Fitting a helical minibinder to beta-hydroxyacyl-ACP dehydratase

A surface that mixes oily and charged side chains asks two things of a binder. It has to cover the leucines and tryptophans, which favor being out of water, while accommodating the arginines, lysines and carboxylates, which are costly to bury without a partner. This site on bacterial beta-hydroxyacyl-ACP dehydratase poses that problem to an 82-residue minibinder.

The target sequence is: MGSPASKRGGESVRFFMIDRITRWEVGKCAEGLKNVALSEDFFDDHFPRRPVMPGVLLIEGMAQLSGLLLEASLREKFQRDAKAILTILDKVKFRDMVKPGEMLVYSTELVSLNELSGKVMVKATREGRLIASTGMVFSFKYVDDPKLEEKRRGLLDIWMGKHDA

The starting binder is: MSKRERILKALIEIGEEILQEAEESGKDAEYYKRELRENIRGYREMLELVRRGEDKGITDSFFSAVFEAAFSLFYSVKDFLN

Backbone model:
């Protein structure tokens, strides 16, 4: 129970309900990891005697990864910026429970994308075993914040190497 | 200053500006304020790795995901505050 043997790397930056992104293929698919710790707030408040991860939080993690992929894919294909809003869950299935100390892999694959919506098929697995799966449809809410968009474009130009700052 | 360092510093600055807007908004934005604080902490940790030259394990693909996630959060908060 001492300090974890886990390595500290630059991949420790957190993304909402996702601890690490491990695969990132804009326009195609993405994968992320979630380590389910006993000290997570949802265990203390939700199921004190039976510490299992609630299905709604599992769906939230799957949706967060999928939304990021769809937003990036929209930018790449259509050069538009939008927030992806989850609107439809298609055939949600929960096949197993998640307990503290377990590592989840979320994987999402793009199914379709246009300027109005995007669809993915997304899974959560533990040690290769399917825990949950669903189709998800997102609608795009286009952002109208010119100052923030200007900042984003400036940083993207730096990242892509088009201009020295 | 490397491209990664410049971008991370800017993400921190933008995030802190939006966090201040959320704090001054009068809206019940506690979820978003918590998310901003946690993500800004992550950007600072990553910035320190970059400054020490310890970012070789960070791929450009992962860094691009961090960039996209940061702006996804910023847009979500700005939308909520409007």

The binder's third helix supplies most of the interface, laying aromatic rings against the target's Leu148, Leu155 and Trp159, with the first helix alongside. All structures and binding changes here come from a model's predictions, and none is measured. Each mutant is built on the incumbent, the best design so far, and compared with it.

The F71L mutant is predicted to leave the binder about as able to bind as before. On the third helix, Phe71 lies against the target's Leu148, Arg152 and Leu155, whereas the smaller leucine keeps only Arg152. The pose shifts and the first helix finds new contacts with the target's Leu155 and Trp159, which may offset the loss. The starting design remains the incumbent.

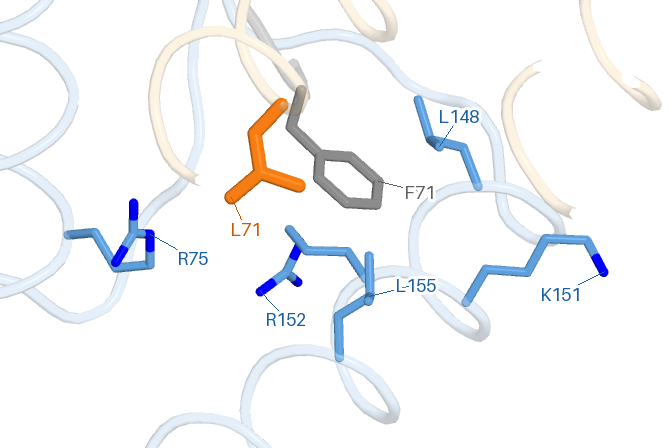
F71L, with the old side chain in gray, the new one in orange and target residues, including Leu148, Arg152 and Leu155, in blue. Here and below, any dashes link polar atoms that lie close in one sampled model; only those that persist from model to model count as bonds in the text.

Once F62E is made, the binder is expected to grip the target far more tightly. Phe62, early in the third helix, rests on the target's Phe15, while glutamate instead forms a salt bridge with the target's Arg20. Pairing with that positive charge seems to suit this spot better than an aromatic contact does. The binder's Lys3 also reaches the target's Trp159, and this mutant becomes the incumbent.

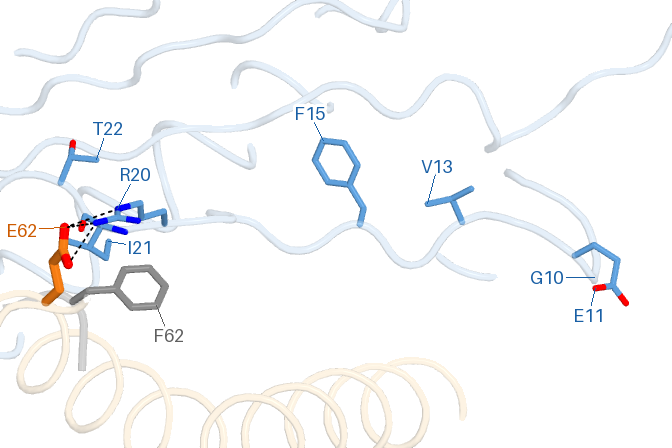
F62E among target residues including Phe15, Arg20 and Ile21.

Carrying E38R, E68D and D79A, the binder forms a stronger modelled interaction. Position 38, on the second helix, only grazes the target before and after. On the third helix, Glu68 has salt bridges to the target's Arg75 and Arg152; the shorter aspartate trades them for a hydrogen bond to Trp24 and a backbone hydrogen bond with Arg75. Alanine at 79 gives up a salt bridge to the target's Lys141, while the binder's Ser72 and Tyr75 gain hydrogen bonds to the target's Arg75 and Asp81, respectively. The new bonds may outweigh the lost charge pairs, but no single mutation can be credited. All three are carried forward.

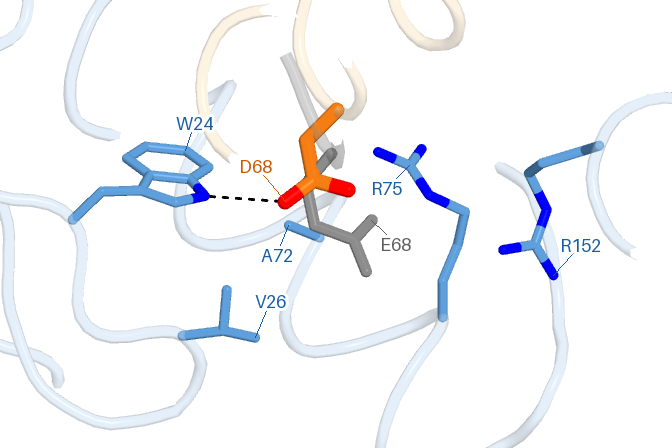
E68D beside the target's Trp24, Ala72, Arg75 and Arg152.

Put simply, V66L is predicted to make the binder stick less tightly. Val66, on the third helix, just brushes the target's Val13, and leucine makes fuller contact. However, the binder's Asp68 and Ser72 lose their hydrogen bonds with the target's Arg75, suggesting that the added bulk disturbs nearby polar contacts. Valine stays.

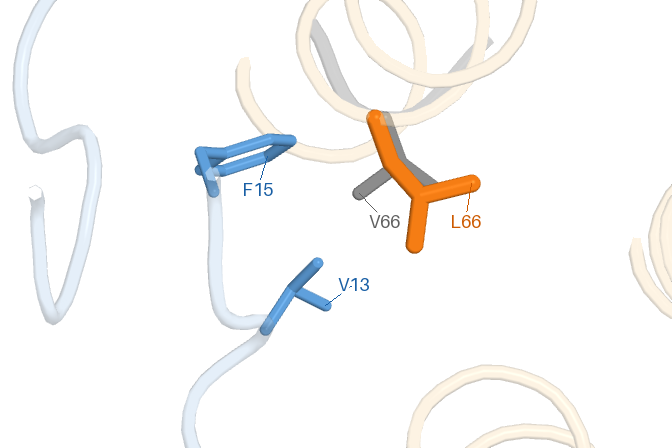
V66L with the target's Val13 and Phe15.

After A10V, the computed affinity is about the same. Either side chain at this first-helix position sits against the target's Leu155. Elsewhere, new hydrophobic contacts and a salt bridge appear as some hydrogen bonds vanish, perhaps an even trade. The incumbent keeps alanine.

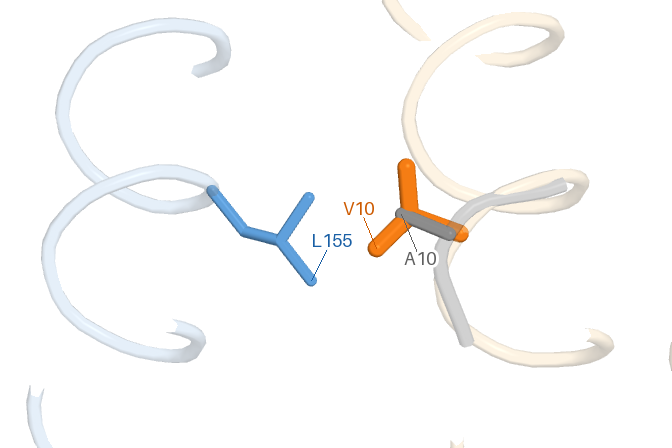
A10V next to the target's Leu155.

By the model's reckoning, the E62A mutant is a far weaker binder than the incumbent. Alanine cannot form the salt bridge to the target's Arg20 and scarcely reaches Ile21 next to it. This suggests that glutamate contributes something of its own, beyond removing the original bulky ring, and Glu62 is retained.

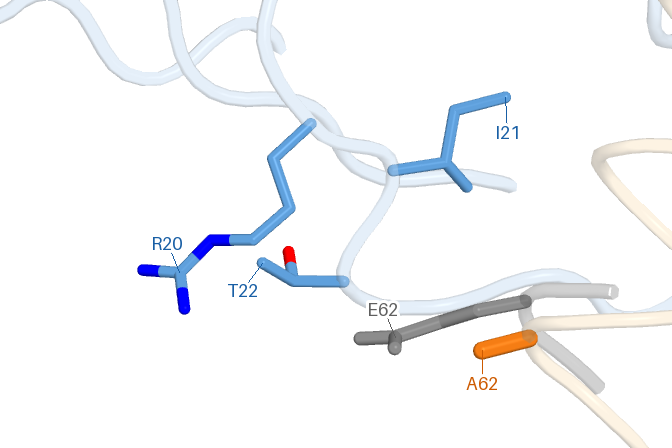
E62A with the target's Arg20, Ile21 and Thr22.

The E62Y mutant is predicted to leave the binder much less able to bind. Tyrosine does settle against the target's Ile21, but the Arg20 salt bridge is gone, and the binder's Ser61 and Asp68 lose their hold on the target's Trp24. A neutral ring appears to be a poor substitute for the carboxylate, even with a hydroxyl attached. The mutation is dropped.

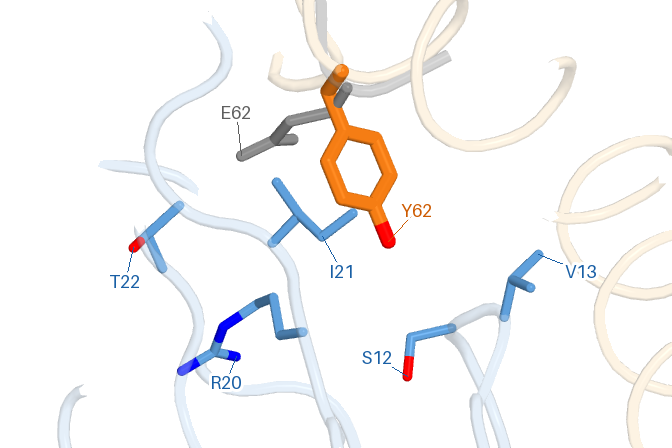
E62Y among target residues including Val13, Arg20 and Ile21.

With I7T in place, the binder is expected to grip about as tightly as the incumbent does. Ile7, on the first helix, leans on the target's Trp159, which the smaller, more polar threonine only skims. That contact may be dispensable, or a new one between the binder's Ala79 and the target's Val143 may compensate. Isoleucine stays.

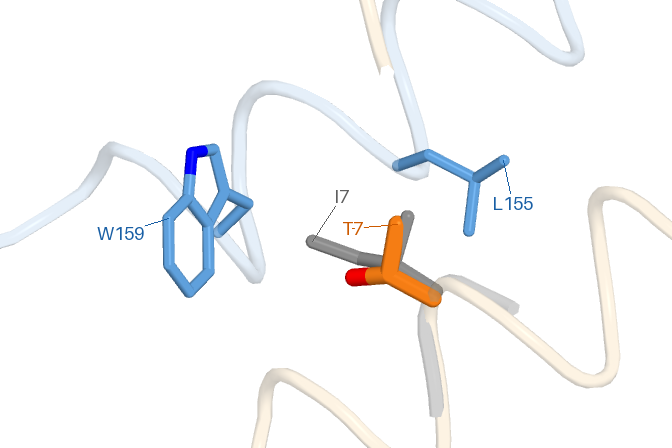
I7T near the target's Leu155 and Trp159.

Carrying A10D, the binder forms a weaker predicted interaction. Aspartate still touches the target's Leu155, but it puts a charge against an oily side chain, a likely cost that neither alanine nor valine pays. The hydrogen bond from the binder's Ser72 to the target's Arg75 also disappears, and the incumbent stands.

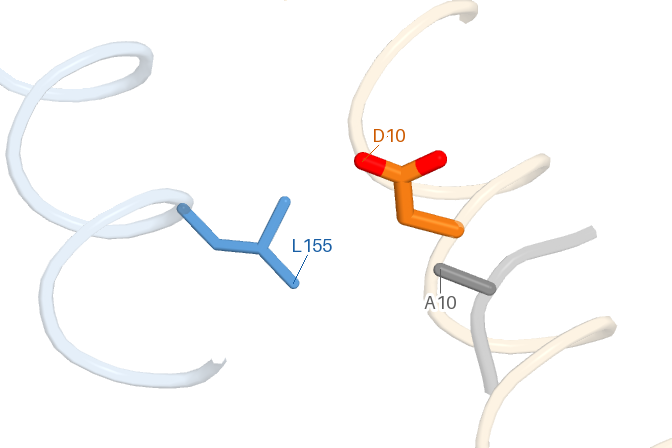
A10D next to the target's Leu155.

Together, N39D, F67W and K78R make the binder stick far less tightly in the model. Position 39, on the second helix, loses its faint contact with the target, while arginine at 78 preserves the third helix's salt bridge to the target's Asp145. The binder's Phe67 fits against the target's Arg152, Leu155 and Leu156, but the larger tryptophan meets Leu156 and Trp159. The pose shifts and hydrogen bonds along the third helix break. Crowding by the new ring is plausible, though its effect cannot be separated from the others, and none of the three is kept.

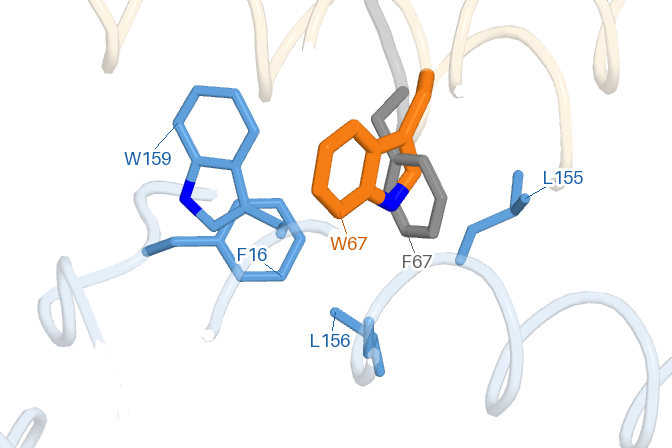
F67W with the target's Phe16, Leu155, Leu156 and Trp159, the old binder overlaid on the new pose.

After A65L, the predicted affinity is much lower. Ala65, on the third helix, nestles against the target's Ile21 and Trp24. Leucine touches the same residues, but the binder moves, losing its salt bridge to the target's Arg20 and its hydrogen bonds to Trp24. There seems to be too little room for leucine, and a new salt bridge from the binder's Asp68 to the target's Arg75 does not rescue it. Alanine stays.

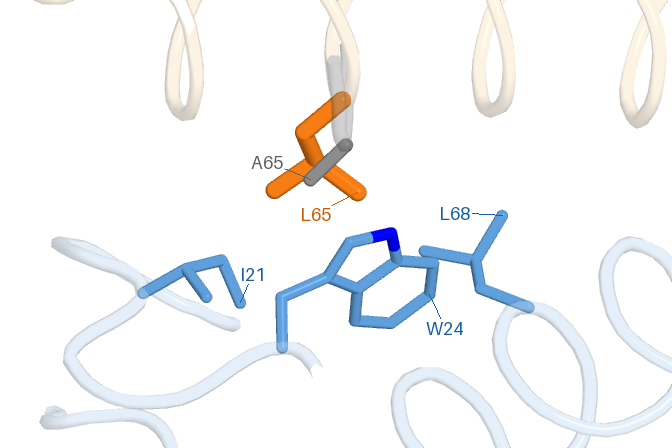
A65L with the target's Ile21, Trp24 and Leu68.

By the model's reckoning, the mutant combining E17R, D68P and F71Y is a far weaker binder. It cannot be placed reliably on the target, so only the old contacts offer clues. E17R reverses a first-helix charge that pairs with the target's Lys151. D68P puts a helix-disrupting proline where aspartate bonds to the target's Trp24, and F71Y adds a hydroxyl to a ring lying against the target's Leu148 and Leu155. Any of these could hurt, and all are discarded.

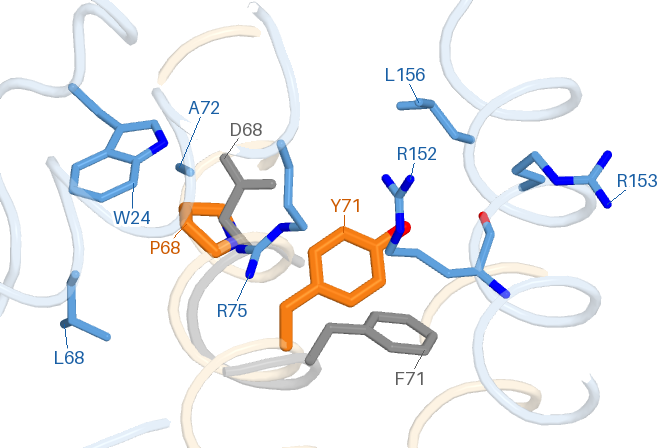
F71Y and D68P, with the mutant overlaid on the earlier design's pose, near target residues including Trp24, Arg75 and Arg152.

The E54Y mutant is predicted to be about as able to bind as the incumbent, and is not adopted. Position 54 lies in a binder loop, where neither side chain makes lasting contact with the target. Curiously, the salt bridge between the binder's Glu62 and the target's Arg20 disappears at no evident cost. The contacts do not explain this, so that bridge may be only part of glutamate's advantage.

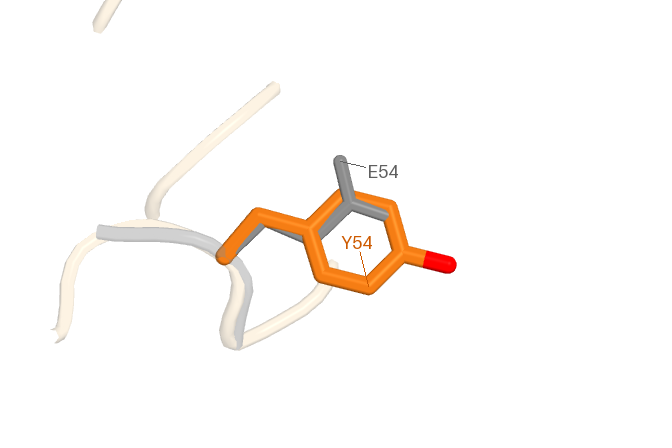
E54Y, with the old binder overlaid on the new pose and no target residue near enough to draw.

Once R4L, E54I and F63W are made, the binder is expected to grip far more loosely. Arg4, on the first helix, lies against the target's Trp159, a contact that leucine loses, while position 54 stays clear of the interface. Tryptophan at 63, on the third helix, meets Trp159 as phenylalanine does, but the pose shifts and the binder's Asp60 and Ser64 let go of that ring. Disruption around Trp159 is a reasonable guess, with no single mutation proven responsible. The incumbent is unchanged.

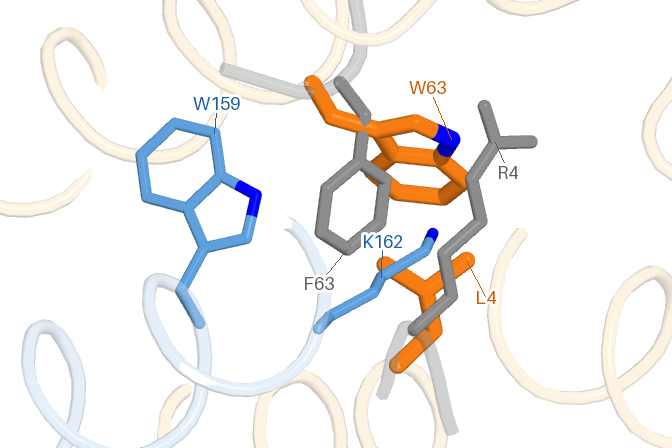
R4L and F63W with the target's Trp159 and Lys162.

In the model, D60F makes the binder stick more tightly. Asp60, at the start of the third helix, touches the target's Trp159, and phenylalanine keeps that contact while extending to its neighbor Met160. An aromatic ring probably suits these nonpolar side chains better than a carboxylate does. The binder's Tyr32 also gains a hydrogen bond to the target's Lys83, and the mutation is kept.

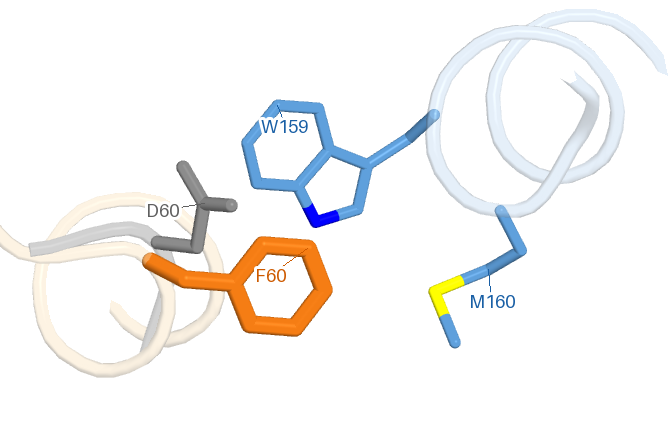
D60F with the target's Trp159 and Met160, the old binder overlaid on the new pose.

The best design overall carries E38R, D60F, F62E, E68D and D79A. It is predicted to bind far better than the starting design, and its interface is modelled with confidence.

Its sequence is: MSKRERILKALIEIGEEILQEAEESGKDAEYYKRELRRNIRGYREMLELVRRGEDKGITFSEFSAVFDAAFSLFYSVKAFLN

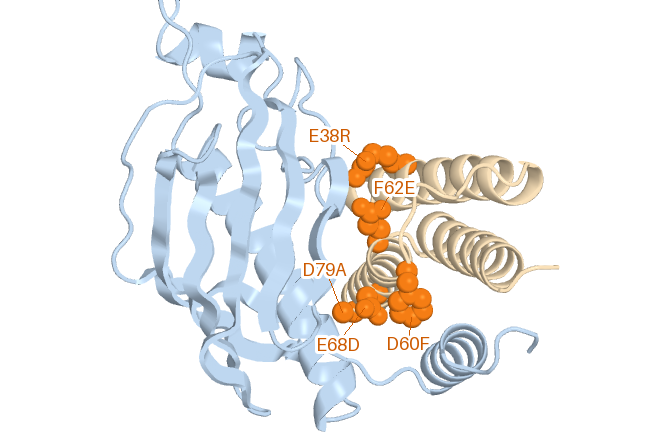
The final complex, with the target in pale blue, the binder in pale orange and side chains that differ from the start as orange spheres.

The predictions favor a third helix whose chemistry follows the target's patch by patch. That means glutamate at binder position 62, facing the target's Arg20, a small residue at 65 against Ile21 and Trp24, and a hydrophobic ring at 60 beside Trp159 and Met160. The binder's Phe63, Phe67 and Phe71 cover the target's helix from Leu148 to Trp159, although leucine serves about as well at 71 in the starting design. Its Ser61, Asp68 and Ser72 supply hydrogen bonds around the target's Trp24 and Arg75, which often break in mutants with weaker predicted binding. The first helix tolerates threonine at 7 and alanine or valine at 10.

The predictions disfavor a negative charge at binder position 10, alanine or an aromatic ring at 62, and extra bulk at 65 or 66. Tryptophan at 63 or 67 and proline at 68 also deserve caution, though each is tested only alongside other mutations.